Mutating a nanobody against a bacterial NIPSNAP domain protein

The target was a bacterial NIPSNAP domain-containing protein, possibly just one domain of it, and the binder was a 122-residue nanobody.

Target sequence: MMSNSSRIYEIRIYESPSMVAAKKKVHMFNEGGEIDIFKKTGLKPVFFGEAIAGLDMPNLLYMLAFNNISERDANWQIFIKSPEWAKLSKESFYADTVSSITDIILRPAAFSQI

Starting design: QVQLQESGGGLVQPGGSLTLSCAASGYTDRIRLMGWFRQAPGKENEGVAAIRIKSGLATYADSVKGRFTISRDNAKDTVYLRMNSLKPEDTAIYYCASVAFEPGGRHLSLYWGQGTQVTVSS

In silico complex, binder last:
């Protein structure tokens, strides 16, 4: 069985206004514990990476996997309402670290399972 | 719709190098992002590297940063993954993936190749 046809992925791309802000946002995910909060609230990260050099503003890209869209919606609500996120999101050290967010929900492609 | 074909896998000793290729066909002007996932036996898929088609900006998982390079051939719809300093834990089936608009639609979908085996073993 190759894959679940209901499975969806979500890509989020964060751009930051400076290299300092980008490093702070990466720190928020790692040392700040945001990845741990993701895992505790059912947001399953399958890829995290930062790009520091390039033609675009510094950014962070990650990808989440969900069994279906209902799980995605439910688990984001659990994350947003979690007390751990409420505390982390108010830390002044991480203020203004993101200038834009691109959010892409990827539907399963119509194809036979190989 | 978008079709992806990987090549370049094989058996290599630790410390060795391989370059994987992924050729895209069908509606390739609608592709926004290409990348590589890998799946080791008994483990879940994990993302390895991705490249944004418009800007050429590359992103890497921490486990491969500094060892792997993703690149794109502008004249071909082909993405490469150059893998250096290979370790036994890099052993996996490597799948090419693309994020592209569906034909005639406004939705983005994730398209997968068939995968190519990379084995790092002494």

Residues are numbered sequentially along each chain, not by an antibody scheme. Every structure and effect described here came from computer prediction, and none was measured.

The starting nanobody lay against the target's strands. Its CDR2 loop covered target Ile13, Phe47 and Gly49 to Ala51, while CDR3 ran along target Ile104 to Ala109 and reached Tyr9. The framework also took part: Phe37 rested on target Met63, Gly47 made a backbone hydrogen bond with target Val46, and Glu44 and Lys65 formed salt bridges with target Lys44 and Glu50. Each step mutated the best design so far, called the parent sequence, and was compared with it.

Step 1. Leu57Glu, Thr59Asn and Leu108Ile were made together. In CDR2, Leu57 had touched target Ala51, and Thr59 target Phe47, Gly49 and Glu50. In CDR3, Leu108 had rested on target Ile104 and shared a backbone hydrogen bond with target Arg107. In the prediction, the variant looked like a far worse binder than the parent sequence. It had no reliable placement, so new contacts could not be read. A charge beside a nonpolar alanine may have contributed.

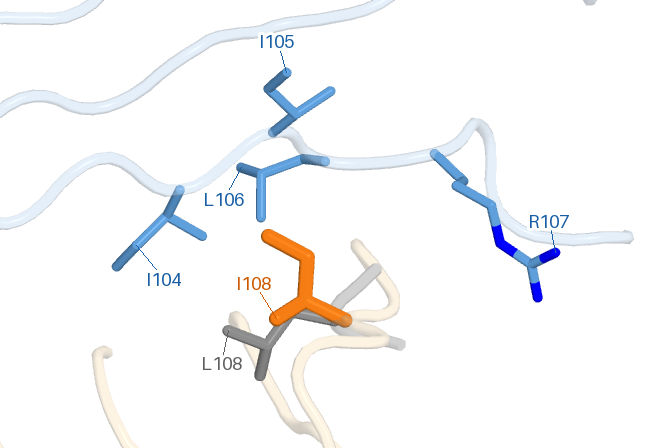
Leu108Ile near target Ile104, Leu106 and Arg107, with the old side chain gray, the new one orange and target residues blue. Dashes in these pictures mark polar contacts in a single prediction; the text goes by what most predictions agree on, which may be fewer bonds.

Step 2. Ala58Met, Val99Met and Leu110Met introduced three methionines. Ala58 in CDR2 had grazed target Ala51. In CDR3, Val99 and Leu110 had both pressed on target Leu106, with Leu110 also meeting target Tyr9. The variant lost much of its predicted affinity and had no dependable pose. Methionine is hydrophobic but long and flexible, and perhaps fitted less snugly than the branched residues.

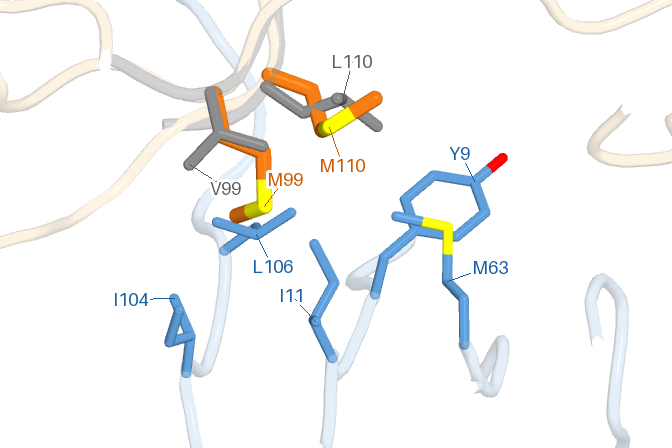
Leu110Met and Val99Met beside target Tyr9, Met63 and Leu106.

Step 3. Leu33Phe in CDR1 was combined with Val99Arg and Ser109Ala in CDR3. Leu33 had brushed target Ile11, Val99 had contacted target Leu106, and Ser109 had lightly touched target Leu106 and Arg107. The set was predicted to be strongly unfavorable for binding, and its placement was uncertain. Burying arginine against a leucine was one plausible cost.

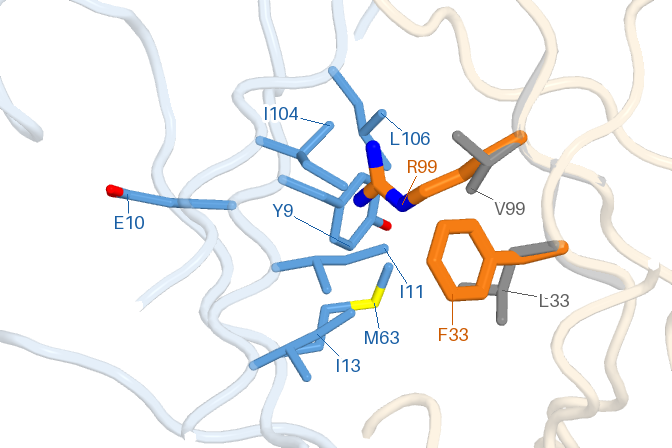
Val99Arg and Leu33Phe near target Ile11, Ile104 and Leu106.

Step 4. Arg52Thr shortened a CDR2 side chain that had lain against target Ile13. The modelled variant looked like a much worse binder than the parent sequence, with no trustworthy pose. Arginine's long carbon stem can cover a hydrophobic residue, and small, polar threonine probably could not replace it.

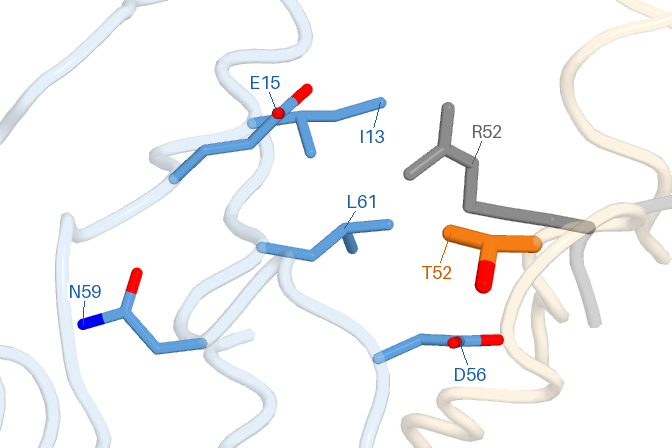
Arg52Thr beside target Ile13 and Leu61.

Step 5. Arg52Tyr put an aromatic ring at the same contact with target Ile13. The Arg52Tyr variant was predicted to lose affinity, though less than the threonine variant. It too could not be placed with confidence. Tyrosine offers more nonpolar surface, but its rigid ring may have suited the space poorly.

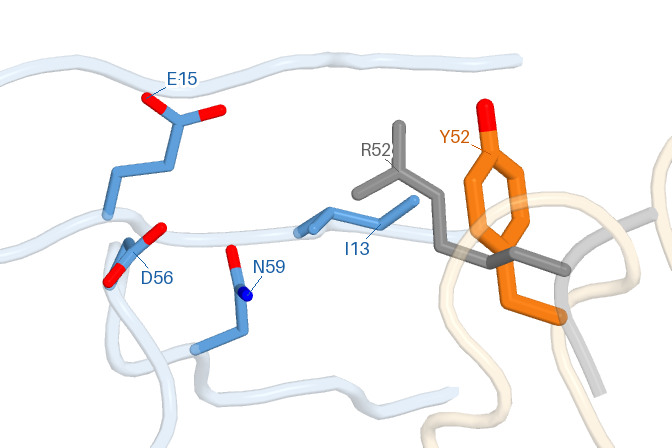
Arg52Tyr beside target Ile13 and Asn59.

Step 6. Arg52Ile, Leu57Phe and Leu108Tyr changed the residues that had contacted target Ile13, Ala51 and Ile104, respectively. The combination was computed to be favorable for binding and became the parent sequence. Ile52 only skimmed target Ile13, but Phe57 covered target Ala51 and Pro58, and Tyr108 spanned target Ile104 and Leu106 while keeping the backbone bond to target Arg107. Elsewhere, binder Phe37 gained target Val46, and Tyr60 formed a backbone hydrogen bond with target Glu50. Binder Ala50 took over target Phe47 from Thr59 and Ala61, while Glu102 lost its salt bridge to target Arg107. Broader nonpolar coverage by the two rings may have helped, but no single mutation could be credited.

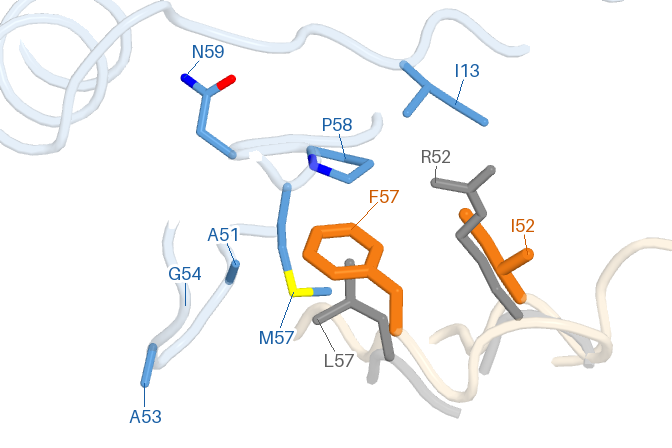
Leu57Phe and Arg52Ile near target Ile13, Ala51 and Pro58.

Step 7. Phe57Glu, Tyr108Trp and Ser109Pro came next. Phe57 had covered target Ala51 and Pro58, Tyr108 target Ile104 and Leu106, and Ser109 now touched target Ala109. This variant looked like a far worse binder in the model, which gave it no firm position. Glutamate gave up a hydrophobic contact, and proline may have distorted a stretch of CDR3 that bonded to the target's backbone.

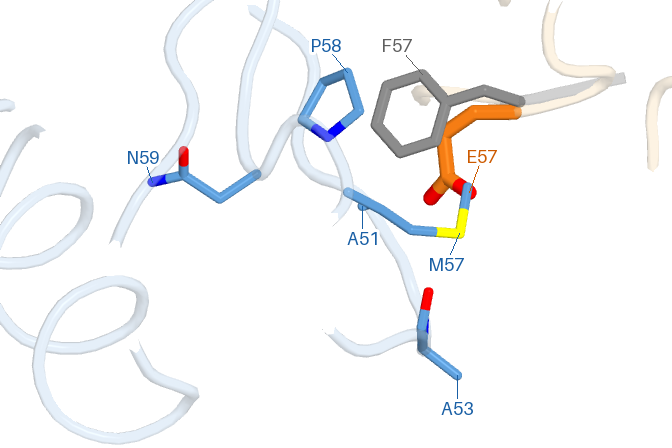
Phe57Glu near target Ala51 and Pro58.

Step 8. Ile52Phe enlarged the CDR2 residue that had only skimmed target Ile13. The variant lost predicted affinity. Phe52 nevertheless packed against both Ile13 and Leu61 of the target, so the contacts did not explain the loss. Together with the tyrosine result, it suggested that rings were a poor fit here.

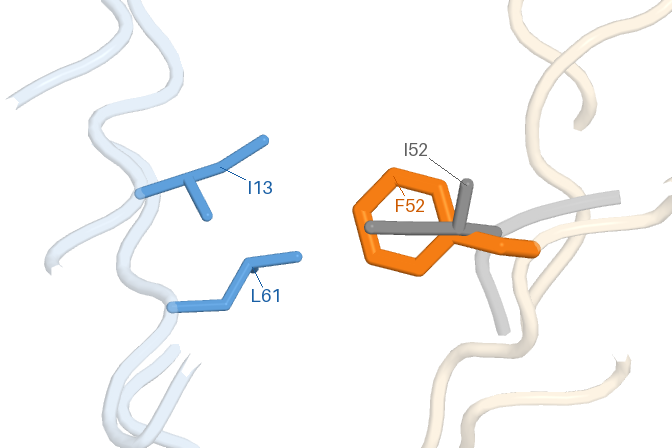
Ile52Phe beside target Ile13 and Leu61.

Step 9. Arg32Ile, Thr59Ile and Leu110Asp altered all three CDRs. Arg32 had leaned on target Ile104, and Thr59 on target Gly49, Glu50 and Leu61. Leu110 had nestled among target Tyr9, Met63 and Leu106, with backbone hydrogen bonds to target Arg107 and Ala109. The trio was predicted to be highly unfavorable for binding, leaving the pose unresolved. Aspartate would likely pay heavily for shedding water in that nonpolar cluster.

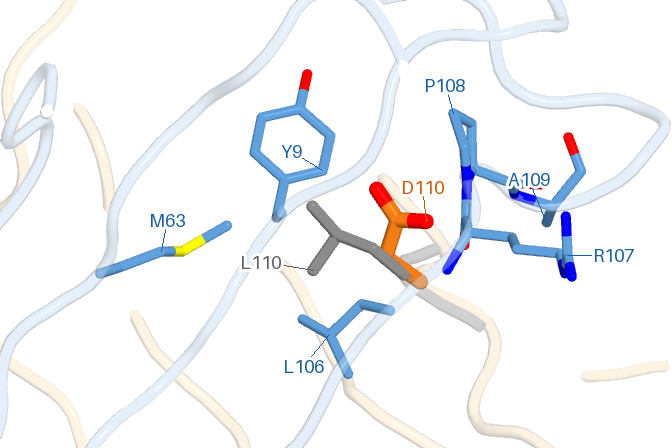
Leu110Asp among target Tyr9, Met63 and Leu106.

Step 10. Phe57Leu, Val99Phe and Leu110Asn were applied together. Phe57 had lain on target Ala51 and Pro58, Val99 on target Leu106, and Leu110 on target Tyr9, Met63 and Leu106. The computed variant looked like a much worse binder than the parent sequence and lacked a credible pose. Asparagine is near leucine in size but polar, and a ring at position 99 may have crowded the same patch.

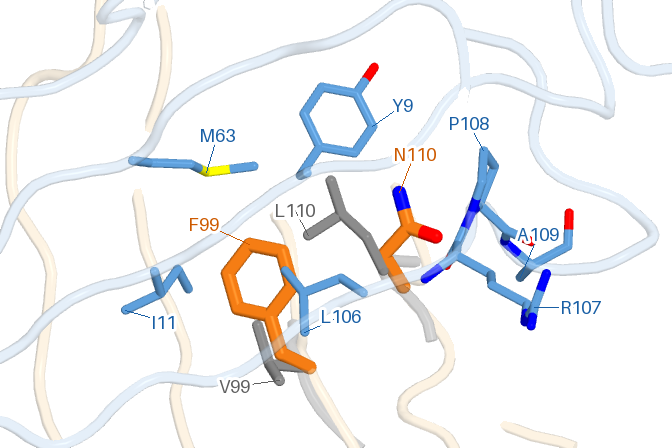
Leu110Asn and Val99Phe near target Tyr9, Met63 and Leu106.

Step 11. Ala50Pro changed the CDR2 residue resting on target Phe47. The variant was expected to keep about the same affinity, and the parent sequence was retained. Pro50 touched target Phe47 and Leu61, binder Thr59 and Ala61 regained target Phe47, and Thr59 hydrogen bonded to the backbone of target Glu50. However, binder Phe37 lost target Val46, Tyr60 lost its backbone bond, and Tyr108 lost target Leu106. These gains and losses apparently cancelled.

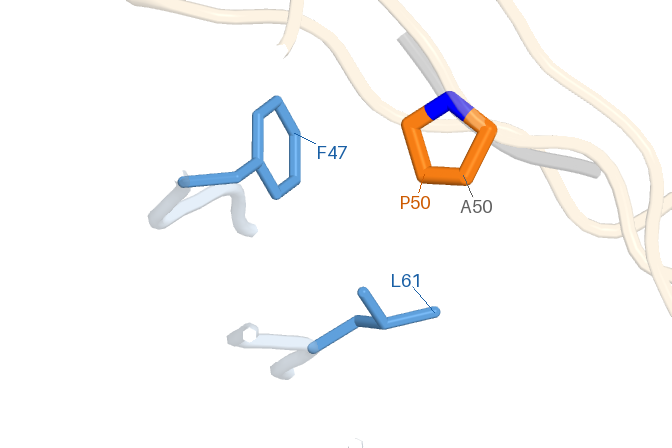
Ala50Pro beside target Phe47 and Leu61.

Step 12. Ala50Ser, Phe57Glu and Leu110Arg replaced residues that had touched target Phe47, target Ala51 and Pro58, and the target's Tyr9, Met63 and Leu106 cluster, respectively. The mutations were predicted to be very unfavorable for binding, and no convincing pose emerged. Each put a polar or charged group against largely nonpolar surface, so any of them could have contributed.

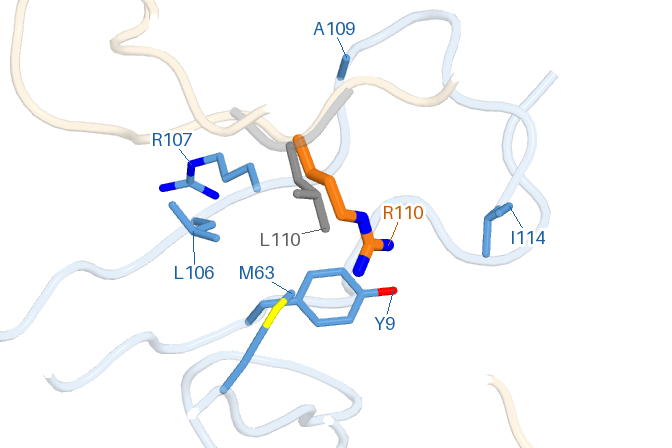
Leu110Arg near target Tyr9, Met63, Leu106 and Arg107.

Step 13. Leu33Trp, Ala58Lys and Leu110Trp all added bulk. Leu33 had grazed target Ile11, Leu61 and Ile104, Ala58 had brushed target Glu50, Ala51 and Ile52, and Leu110 had sat in the cluster around target Leu106. By prediction, the variant looked like a far worse binder, with its position in doubt. The tryptophans may have been too large for the available space.

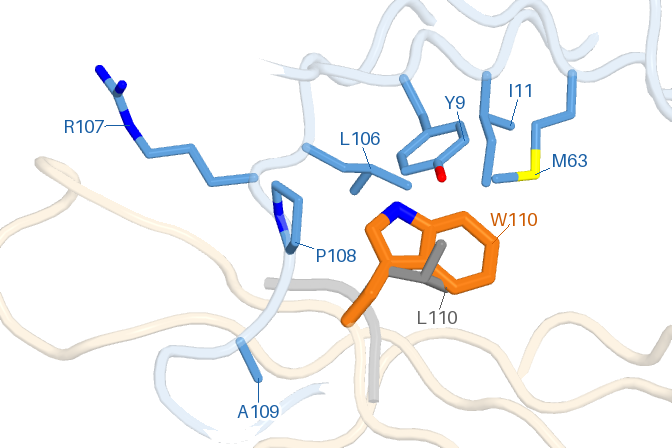
Leu110Trp among target Tyr9, Met63 and Leu106.

Step 14. Ser109Leu replaced a small polar CDR3 residue that had contacted target Ala109. The Ser109Leu variant gained predicted affinity and became the parent sequence. Leu109 kept that contact and also packed against target Arg107. Because it was the only mutation, the gain could be assigned to it, probably through leucine covering the nonpolar stem of the arginine.

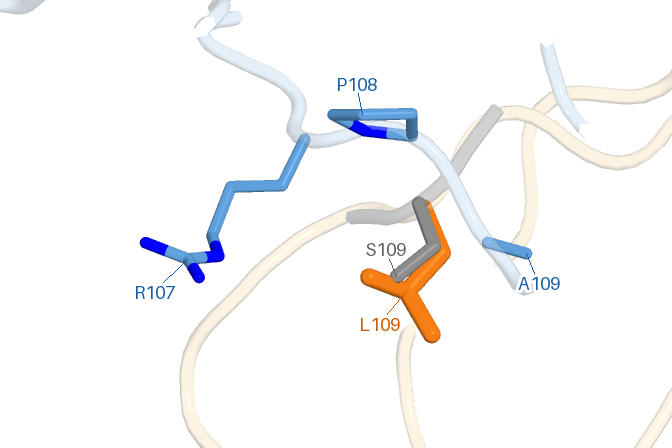
Ser109Leu beside target Arg107, Pro108 and Ala109.

Step 15. Leu33Val trimmed the CDR1 side chain that had lightly touched target Ile11, Ile13 and Leu61. The mutation was computed to be unfavorable for binding. Val33 grazed only target Leu61, and neighboring binder Arg32 lost target Ile104. Valine seemed too short to reach across this patch, which suggested that even light contacts counted.

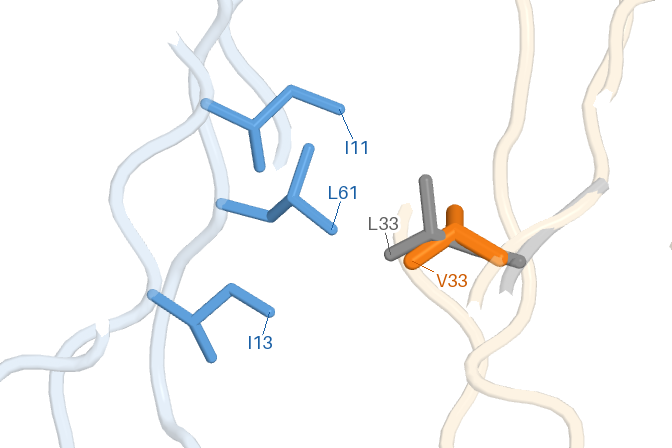
Leu33Val near target Ile11, Ile13 and Leu61.

Step 16. Leu33Ile was joined by Tyr108Leu and Leu109Ala. Leu33 had skimmed target Ile11, Ile13 and Leu61, Tyr108 had covered target Ile104 and Leu106, and Leu109 target Arg107 and Ala109. The modelled variant looked like a worse binder than the parent sequence. Ile33 packed on target Ile11, but Leu108 kept only target Ile104 and lost the backbone bond, and the new alanine kept only target Ala109. Binder Arg32 and Thr59 also lost target Ile104 and Leu61, respectively. The thinner CDR3 contact was a likely cause.

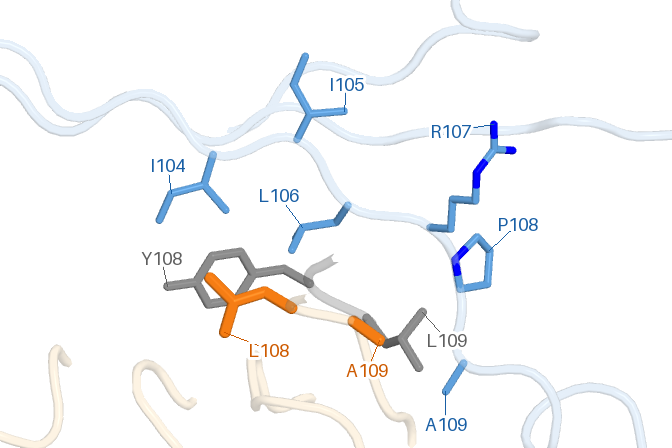
Tyr108Leu and Leu109Ala along target Ile104 to Ala109.

Step 17. Arg32Trp, Ile52Tyr and Leu110Ala changed residues that had rested on target Ile104, target Ile13 and the cluster around target Leu106, respectively. The variant was predicted to lose a great deal of affinity and could not be reliably positioned. Alanine probably left a cavity at position 110, and tyrosine at position 52 had already fared poorly alone.

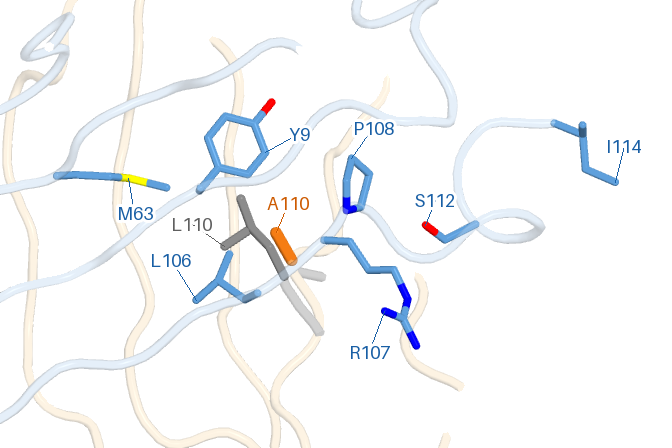
Leu110Ala among target Tyr9, Met63 and Leu106.

Step 18. Leu33Ile was paired with Phe101Leu and His107Asp in CDR3. Leu33 had brushed target Ile11, Ile13 and Leu61, Phe101 had made no consistent contact, and His107 had lain against target Arg107. The set was predicted to be favorable for binding and became the parent sequence. Ile33 packed on target Ile11, while Leu101 still had no steady partner. Asp107 formed a salt bridge with target Arg107, and binder Glu102 regained its own. This charge pairing was a plausible source of the gain, though no mutation was tested alone.

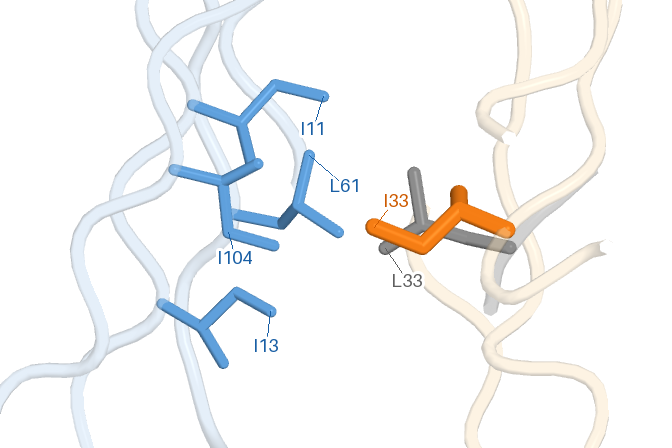
Leu33Ile near target Ile11, Ile13 and Leu61.

Step 19. Ile33Pro, Ala50Asn and Glu102Lys were made together. Ile33 had contacted target Ile11, Ala50 target Phe47 and Leu61, and Glu102 had paired with target Arg107. In the prediction, the variant looked like a far worse binder, without a dependable pose. Lysine would be expected to repel the arginine, and the other two mutations may have disturbed nonpolar packing.

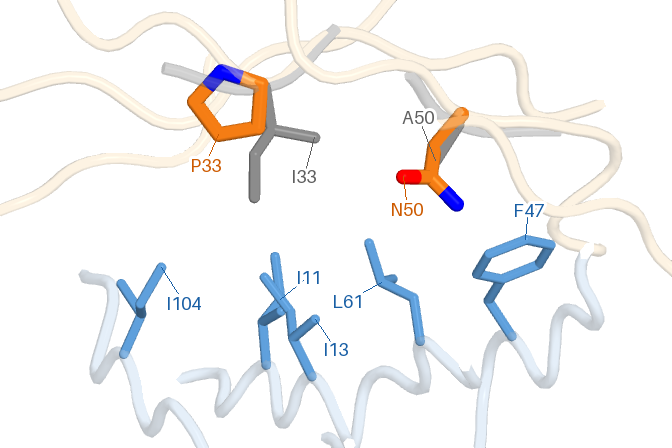
Ile33Pro and Ala50Asn near target Ile11, Phe47 and Leu61.

The best design overall came from step 18 and carried Leu33Ile, Arg52Ile, Leu57Phe, Phe101Leu, His107Asp, Leu108Tyr and Ser109Leu. It was predicted to bind far better than the starting design, although its modelled interface was only moderately confident.

Final design: QVQLQESGGGLVQPGGSLTLSCAASGYTDRIRIMGWFRQAPGKENEGVAAIIIKSGFATYADSVKGRFTISRDNAKDTVYLRMNSLKPEDTAIYYCASVALEPGGRDYLLYWGQGTQVTVSS

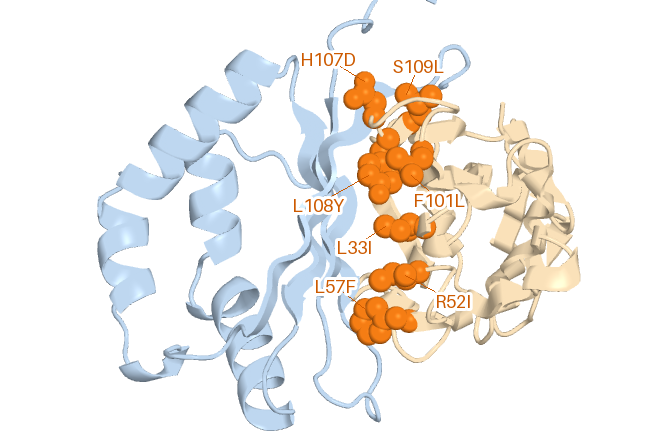
The final complex, with the target pale blue, the binder pale orange and side chains that differ from the start as orange spheres.

Against this target, the predictions favored well-fitted hydrophobic side chains along the strands, supported by backbone hydrogen bonds from binder positions 47, 60, 108 and 110. In CDR3, they favored Val99 and Tyr108 over target Leu106, Leu109 against target Arg107 and Ala109, and Leu110 among target Tyr9, Met63 and Leu106. Acidic residues at binder positions 102 and 107 complemented target Arg107, as Lys65 did target Glu50. In CDR1 and CDR2, the preference was for leucine or isoleucine at 33, isoleucine at 52, a small nonpolar residue at 50 and phenylalanine at 57, facing target Ile11, Ile13, Phe47 and Ala51, respectively.

The clearest things to avoid, each predicted from a single mutation, were valine at 33 and threonine or an aromatic ring at 52. The predictions also disfavored every replacement of Leu110 or Val99, glutamate at 57 and lysine at 102, but those came only in combinations, so their individual effects remained uncertain.